The target is the small subunit of exodeoxyribonuclease 7 from Alphaproteobacteria: MNEQPVEQMDFETALAELETIVRTLEQGDEPLDRSIALYQRAETLKKHCETRLKSARERIEKITLDADGNPAGAEPFDAG

The starting binder is an antibody Fv: VH: EVQLVQSGAEVKKPGSSVKVSCKASGGFFFIFVISWVRQAPGQGLEWMGAISPLYELINYAQKFQGRVTITADESTSTAYMELSSLRSEDTAVYYCARLLVLSPDPNNWGQGTLVTVSS VL: NFMLTQPHSVSESPGKTVTISCTRSSGNIGSSPLQWYQQRPGSAPTTVIYEGSKRPSGVPDRFSGSIDSSSNSASLTISGLKTEDEADYYCQSYGSSFLVMIFGGGTKLTVL

In silico complex, binder last:
């Protein structure tokens, strides 16, 4: 488990830990109290990832939607 | 354990539309990339498009651009694929598949939805 | 984007070893994660190899994957063939992003 407070984590580190937590919970082998702690941390990581993506949305869209050489890039959408 | 459960088989007339749903269990839908892949009888797997709720991005295969609409509803953990102006060659099994962004593990496929387009 | 080319069919006897190839048309095959799926008739695909050589839990170790940069190809090798291995096999990689899947044309494996 990362000792760094979530609000100080960069996006890639937070997403990697979140994906690790998801895989751990999907295996179903954790004791109840550990599973609860992991779900709580996952929710905190989710909010952090969303915040970081909103701040960086322009850069991420540019990376995936740069059409200079390839029009197959992703299209942004507003989830609400 | 995550399951992807798709809506049931459909029979459609040419020129109509179909909307297939893909519901994820487990509570982590927001970080999944959901891809839609179809397979016509006796044919291979054909990618149609993908959606990432976390990145708020959608990408469509060029072949389907203009006919396919992919959406997601985080509150119900459900992705949707709608294909319009149906033709007989759109008869296929339509699959959703999930992957995580940093760890491309599309081991979770939906059970498939048969869409038959007949005149 | 690029294409992934597989042989249309391969066959081999029970107990033997078969290798299925997947050749990438442009760019380096090692630049994107590569998966192998098994599909039995009437069923959804299931992953037998991911990230070139990794096996998901529950996949027998007689399934192995490798990448050969010099030929720009990936290989799925199945040793100790069983009749239950008879299926279609697809390689898959990612295009410009993880929001673009690229599939090989599929290989029908027949176990004699």
């Amino acid at each position: 488990m990362n000792e760094q407070p979530v609000e100080q984590m960069d996006f890639e580190t937070a997403l990697a830990e979140l994906e690790t937590i998801v895989r751990t919970l999907e295996q179903g082998d954790e004791p109840l109290d550990r599973s609860i702690a992991l779900y709580q941390r996952a929710e905190t990581l989710k909010k952090h990832c969303e915040t970081r993506l909103k701040s960086a949305r322009e850069r991420i869209e540019k990376i995936t939607l740069d059409a200079d050489g390839n029009p197959a890039g992703a299209e942004p959408f507003d989830a609400g | 354990e995550v399951q992807l459960v798709q809506s049931g088989a459909e029979v459609k007339k040419p020129g109509s539309s179909v909307k297939v749903s893909c519901k994820a269990s487990g509570g982590f839908f927001f970080i999944f990339v959901i891809s839609w892949v179809r397979q016509a009888p006796g044919q291979g797997l054909e990618w149609m498009g993908a959606i990432s709720p976390l990145y708020e991005l959608i990408n469509y295969a060029q072949k389907f651009q203009g006919r396919v609409t992919i959406t997601a509803d985080e509150s119900t953990s459900t992705a949707y694929m709608e294909l319009s102006s149906l033709r007989s060659e759109d008869t296929a099994v339509y699959y959703c598949a999930r992957l995580l962004v940093l760890s491309p593990d599309p081991n979770n496929w939906g059970q498939g939805t048969l869409v038959t387009v007949s005149s | 984007n690029f294409m992934l080319t597989q042989p249309h069919s391969v066959s081999e006897s029970p107990g033997k070893t078969v290798t299925i190839s997947c050749t990438r048309s442009s760019g380096n095959i090692g630049s994107s994660p590569l998966q192998w799926y098994q599909q039995r008739p009437g069923s959804a695909p299931t992953t037998v190899i991911y990230e070139g050589s990794k096996r998901p839990s529950g996949v027998p170790d007689r399934f192995s994957g490798s990448i050969d940069s010099s030929s720009n190809s990936a290989s799925l090798t199945i040793s100790g063939l069983k009749t239950e291995d008879e299926a279609d096999y697809y390689c898959q990689s990612y295009g410009s992003s993880f929001l673009v899947m690229i599939f090989g044309g599929g290989t029908k494996l027949t176990v004699l």

Numbering runs sequentially along each chain; binder residues are marked VH or VL, and unmarked residues belong to the target. The site is mainly helical, with hydrophobic residues such as Leu15, Leu18, Val22 and Leu53 lying among the charges of Glu19, Glu26, Lys46, Glu50 and Arg57. CDR-H1 covers Val22 and Lys46, CDR-H3 gathers around Glu19, and CDR-H2 reaches Leu53, Arg57 and the target's C-terminal stretch. All structures are modelled, and every effect on binding is judged from a computed assessment of the interface, not measured.

The first mutant, VH L100D, is a far poorer predicted binder than the starting design. VH Leu100 in CDR-H3 rests against Glu19 and Arg23, whereas the aspartate variant cannot be placed reliably on the target. The mutation probably both removes nonpolar packing and brings a repelling carboxylate close to Glu19.

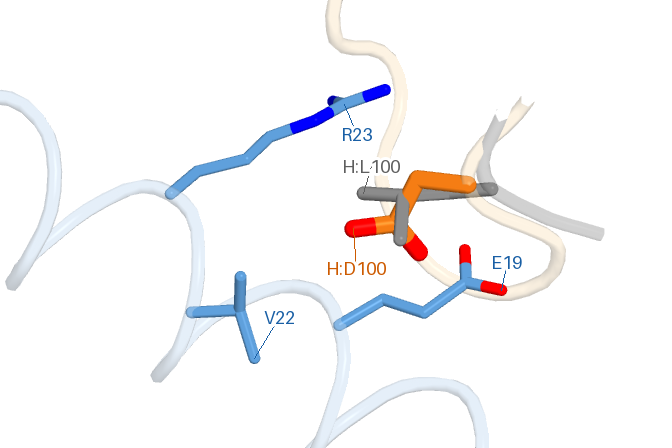
VH L100D is overlaid on the starting pose, with the old side chain gray, the new one orange and target Glu19, Val22 and Arg23 blue. Here and below, any dashes link polar atoms that lie close in one sampled model; the text counts only contacts that most of the models share.

Together, VH I58P and VH L102K are predicted to be harmless, but bring no gain and are not kept. Proline lacks an amide hydrogen, and VH Pro58 gives up both a backbone hydrogen bond to Glu75 and packing against Phe77. Although the pose shifts, VH Lys102 retains the leucine's contacts with Leu15, Ala16 and Glu19 and also reaches Glu12, suggesting that its long aliphatic stem can stand in for leucine.

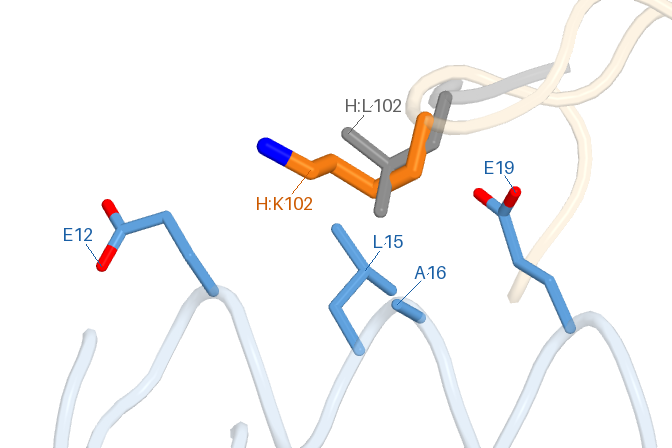
VH L102K is shown with target Glu12, Leu15, Ala16 and Glu19.

VH F28Q leaves predicted binding about the same, and the starting design remains the current lead. In CDR-H1, VH Phe28 lies against Val22, Leu25, Tyr39 and Ala42. Glutamine packs instead with Leu18, Val22 and Ala42 and forms a hydrogen bond to Glu43, which may compensate for the missing ring.

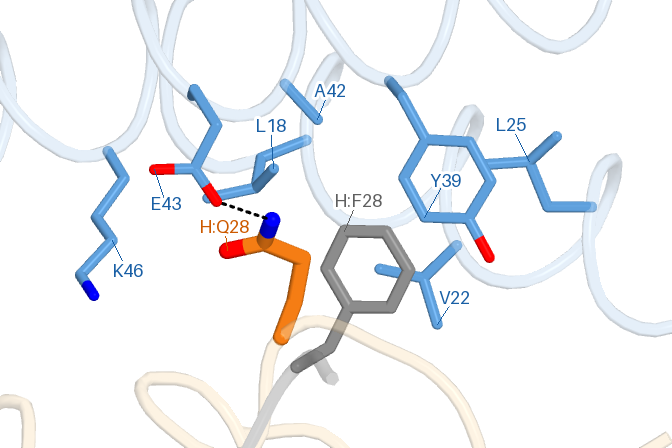
VH F28Q is shown among target Leu18, Val22, Tyr39, Ala42 and Glu43.

The pair VH F30L and VH L54T is level with the current lead by the score. VH Phe30 packs against Leu18 and Lys46, while its replacement only grazes Lys46, Cys49 and Glu50. In CDR-H2, VH Thr54 keeps Leu15 but exchanges Leu53 for Phe11, and neighbouring VH Tyr55 loses Phe11 and Leu53. This mutant alone cannot separate the two mutations' effects.

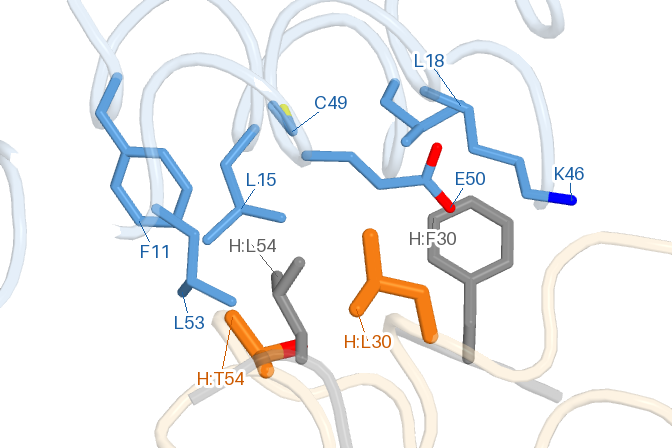
VH F30L and VH L54T appear with target Phe11, Leu15, Leu18, Lys46, Glu50 and Leu53.

Combining VH R98N with VH S103Y is predicted to be very harmful. In the current lead, VH Arg98 forms a salt bridge with Glu26 and the backbone of VH Ser103 hydrogen-bonds to Glu19. The mutant has no dependable pose, and the lost charge, the added bulk or both could be responsible.

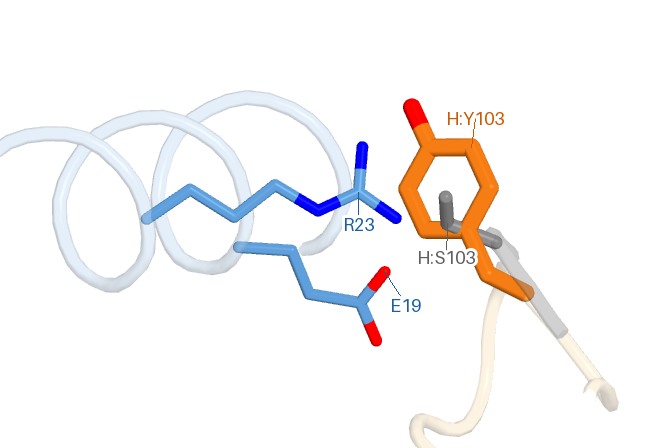
VH S103Y is shown beside target Glu19 and Arg23.

VH L54F with VL S96L makes no appreciable difference to predicted binding. VH Phe54 preserves the Leu15 and Leu53 contacts and adds Phe11 and Cys49, but VH Tyr55 loses Phe11 and VH Phe28 loses Ala42, so packing seems mostly redistributed. VL Ser96 only brushes Asn70, and the leucine finds no consistent partner.

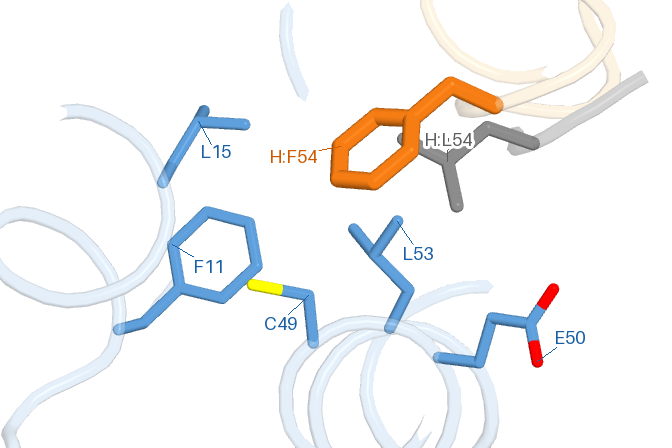
VH L54F is shown among target Phe11, Leu15, Cys49, Glu50 and Leu53.

By the score, VH R98G is inferior to the current lead. Glycine cannot supply the salt bridge to Glu26, and the modelled complex becomes uncertain. As a single mutation, it supports a role for VH Arg98, plausibly through charge pairing, although glycine may also loosen the base of CDR-H3.

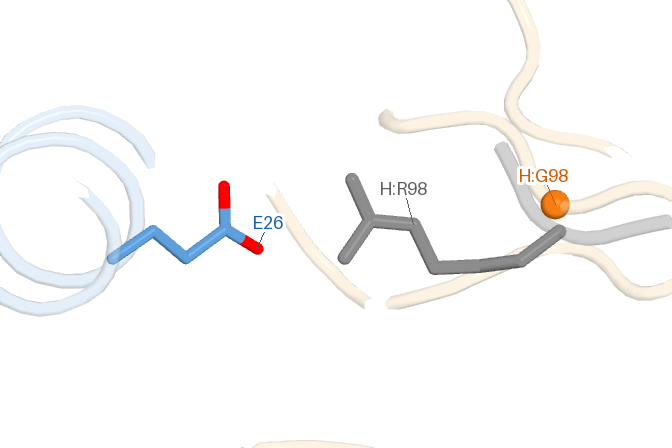
VH R98G is shown opposite target Glu26.

VH P53L is predicted to be neutral and is not retained. The leucine turns a glancing contact with Phe77 into proper packing, and framework VH Glu74 gains a salt bridge to Lys46. Added contacts evidently need not improve the prediction.

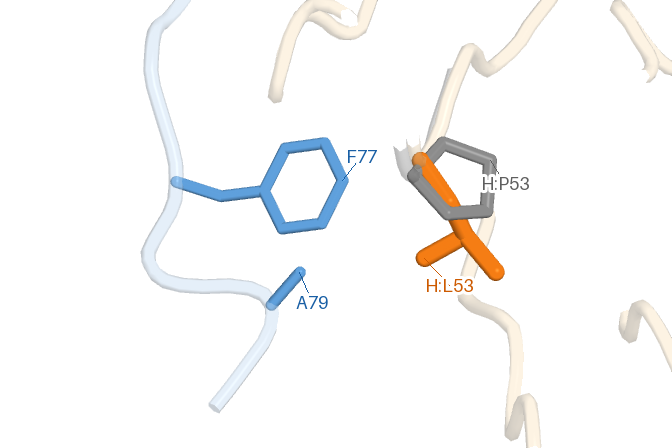
VH P53L appears with target Phe77 and Ala79.

On its own, VH F30L gives a far better predicted binder and becomes the current lead. VH Leu30 lies against Lys46 and Glu50 rather than Leu18 and Lys46. VH Phe28 takes up Leu18 and Glu43 while leaving Leu25, and the backbone of VH Leu54 gains a hydrogen bond to Arg57. Removing the ring may let these loops settle more comfortably. The comparison also suggests that VH L54T cancels this benefit in the earlier double mutant.

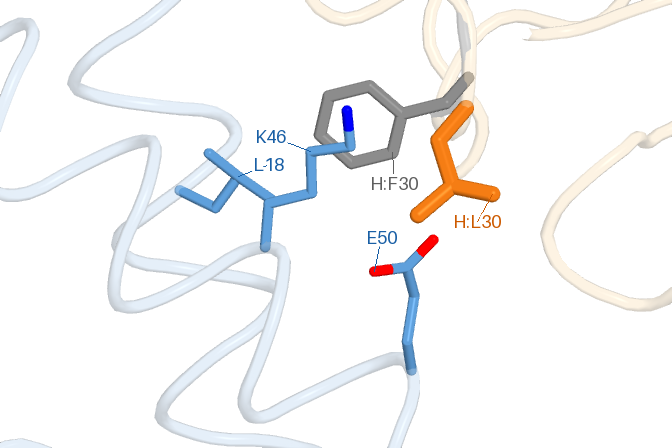
VH F30L is shown with target Leu18, Lys46 and Glu50.

In this new background, VL F98S is predicted to be harmful. Neither side chain at this CDR-L3 position contacts the target consistently, yet the pose moves: VH Phe28 loses Glu43, VH Ile31 loses Val22, and a salt bridge from VH Glu74 to Lys46 disappears. The aromatic ring may support the binding geometry indirectly.

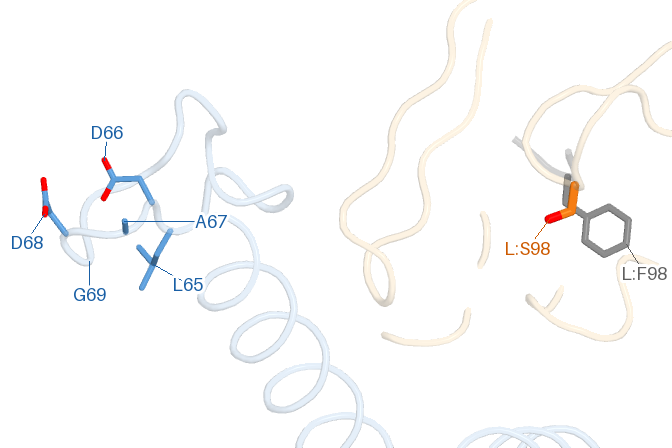
VL F98S is shown with the target segment from Leu65 to Gly69.

VH L102G is far inferior by the score. VH Leu102 covers Leu15, Ala16 and Glu19 while its backbone hydrogen-bonds to Glu19; with glycine, no trustworthy pose emerges. Given the apparent tolerance of lysine, the likely requirement is enough aliphatic surface to cover this part of the helix.

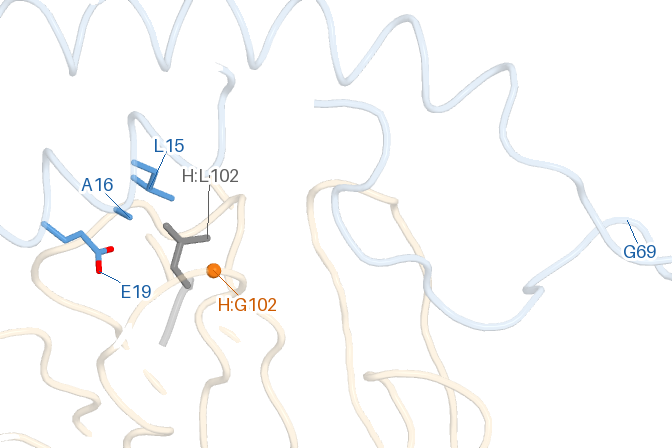
VH L102G appears with target Leu15, Ala16, Glu19 and Gly69.

The mutant carrying VH L102Q and VL F98Y is a poorer predicted binder. VH Gln102 keeps Leu15 and Glu19, including the backbone hydrogen bond, but loses Ala16. The pose shifts, separating VH Ile31 and VH Leu100 from Val22 and VH Phe28 from Glu43. VL Tyr98 makes no lasting target contact, so the polar glutamine is a plausible cause, though it is not tested alone.

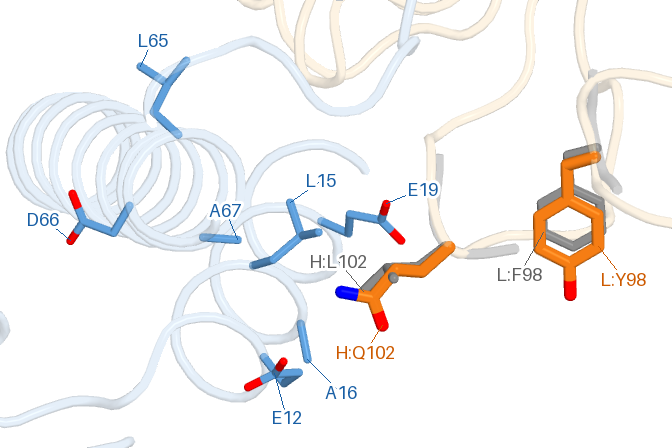
VH L102Q and VL F98Y are shown with target Leu15, Ala16, Glu19 and Leu65 to Ala67.

The mutant carrying VH L99R and VL F98Y is superior by the score, and both mutations join VH F30L in the current lead. Neither position engages the target consistently before or after, so the contacts do not explain the gain. An effect on CDR-H3 shape or on the pairing of VH with VL is conceivable, but neither mutation can be credited individually.

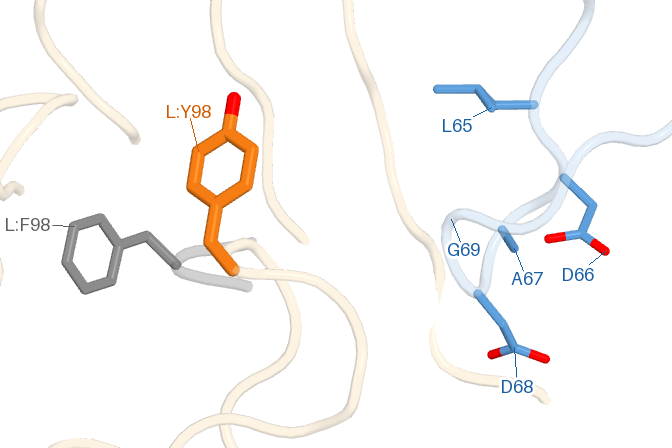
VL F98Y is shown with the target segment from Leu65 to Gly69.

Introducing VH F28Y with VH E56D is predicted to be harmful. VH Tyr28 keeps Leu18, Val22, Tyr39 and Ala42 but loses Glu43. VH Asp56, a methylene shorter than glutamate, scarcely reaches Arg57 and no longer forms the salt bridge. Either loss could matter, and new packing between VH Asp105 and Arg23 does not appear to compensate.

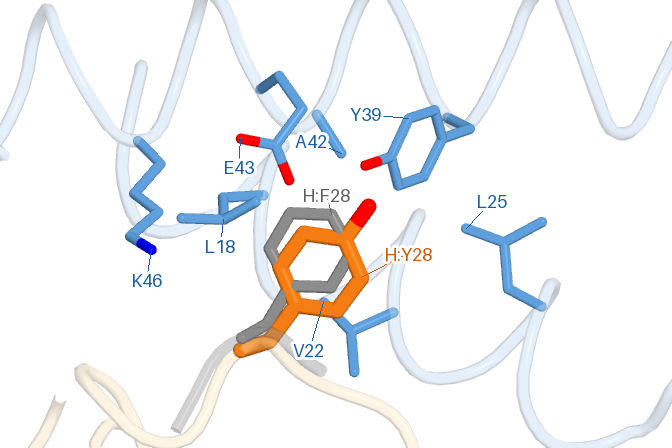
VH F28Y is shown among target Leu18, Val22, Tyr39, Ala42 and Glu43.

VH F28S yields a much poorer predicted binder. Where the phenyl ring spans Leu18, Val22, Tyr39, Ala42 and Glu43, serine merely skims Lys46, and the binder shifts. Unlike the glutamine tolerated in the starting background, serine is probably too short to fill this space between the helices.

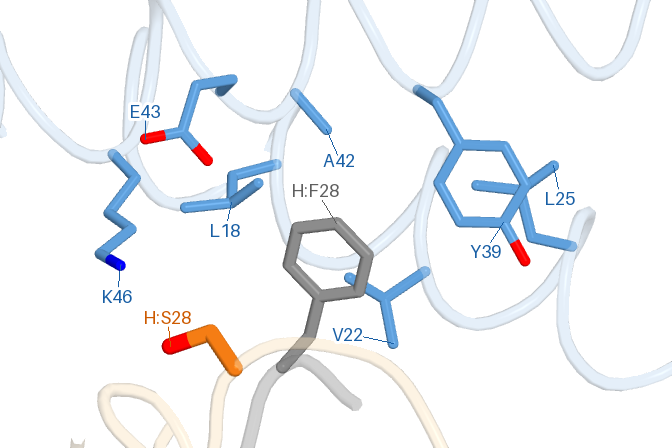
VH F28S appears with target Leu18, Val22, Tyr39, Ala42, Glu43 and Lys46.

By the score, VH L54R is far inferior to the current lead. VH Leu54 packs against Leu15 and Leu53 and hydrogen-bonds through its backbone to Arg57, whereas the arginine variant has no reliable placement. A positive charge presumably fits badly on a hydrophobic patch so close to Arg57.

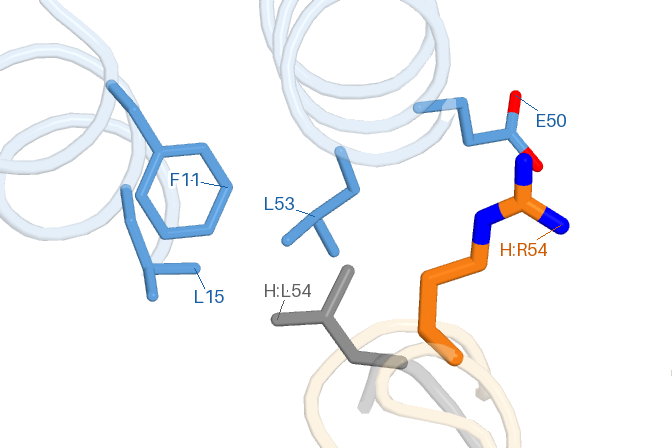
VH L54R is overlaid on the current lead's pose beside target Phe11, Leu15, Glu50 and Leu53.

VH F28R is predicted to be severely harmful. It removes the ring that lies among Leu18, Val22, Tyr39 and Ala42, and the resulting pose is too uncertain to interpret. Size alone thus seems insufficient: this largely nonpolar surface can accommodate neutral glutamine but apparently not a guanidinium group, even with Glu43 nearby.

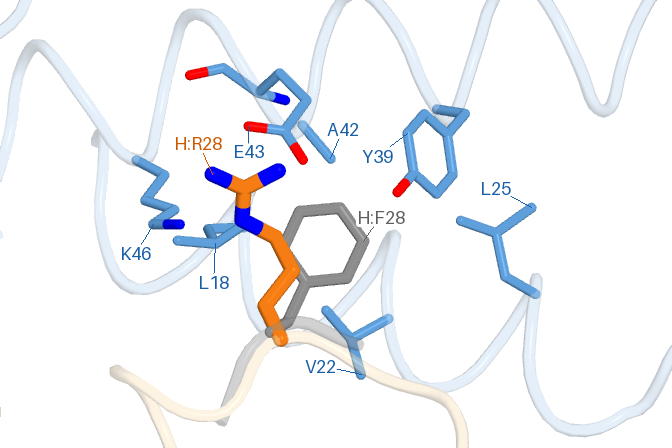
VH F28R is overlaid on the current lead's pose among target Leu18, Val22, Tyr39, Ala42 and Glu43.

VH L30D is predicted to be helpful and is carried forward. VH Leu30 simply packs against Lys46 and Glu50, whereas aspartate keeps the Lys46 packing and adds a salt bridge to it, which seems to outweigh the nearby like charge of Glu50. Elsewhere, VH Ile31 trades Glu19 for Lys46 and VH Phe32 gains Val22, while VH Phe28 loses Leu18 and VH Leu54 loses Leu15.

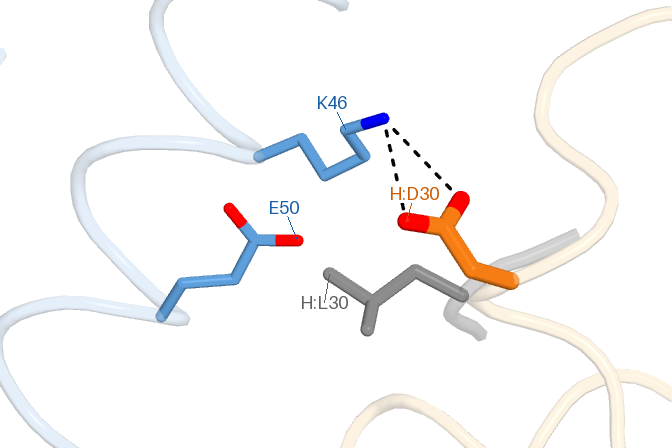
VH L30D is shown with target Lys46 and Glu50.

The best design overall, a far better predicted binder than the start, differs from it by VH F30D, VH L99R and VL F98Y: VH: EVQLVQSGAEVKKPGSSVKVSCKASGGFFDIFVISWVRQAPGQGLEWMGAISPLYELINYAQKFQGRVTITADESTSTAYMELSSLRSEDTAVYYCARRLVLSPDPNNWGQGTLVTVSS VL: NFMLTQPHSVSESPGKTVTISCTRSSGNIGSSPLQWYQQRPGSAPTTVIYEGSKRPSGVPDRFSGSIDSSSNSASLTISGLKTEDEADYYCQSYGSSYLVMIFGGGTKLTVL

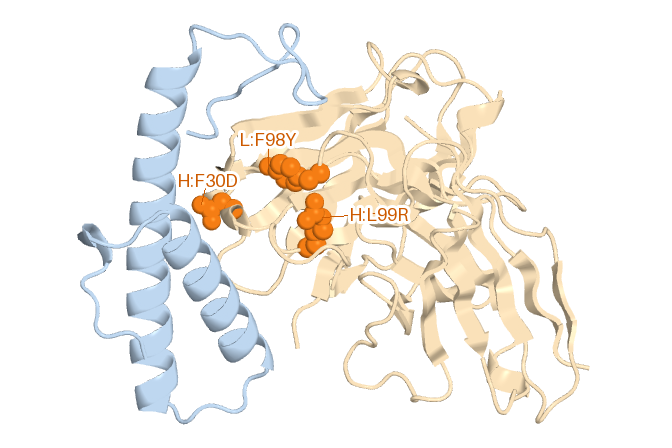
The final complex is shown with the target pale blue, the binder pale orange and side chains that differ from the start as orange spheres.

The final interface is confidently modelled and rests on the VH loops meeting the target helices, without the initial C-terminal contacts. The predictions favor hydrophobic side chains at VH Phe28 against Val22, Tyr39 and Ala42, at VH Leu54 against Leu53, and at VH Leu100 and VH Leu102 around Glu19, which also takes hydrogen bonds from the CDR-H3 backbone. Around these they favor complementary charges: VH Asp30 with Lys46, VH Arg98 with Glu26 and, on less direct evidence, VH Glu56 with Arg57. VH Arg99 and VL Tyr98 are favored as a pair, without direct target contact.

The same predictions argue against phenylalanine at VH position 30, arginine at VH positions 28 and 54, and aspartate at VH position 100. They also disfavor very small residues at VH positions 28, 98 and 102 and at VL position 98. A binder is expected to do best when it covers the target's nonpolar patches and places its interface charges where an opposite charge is within reach without sacrificing that cover.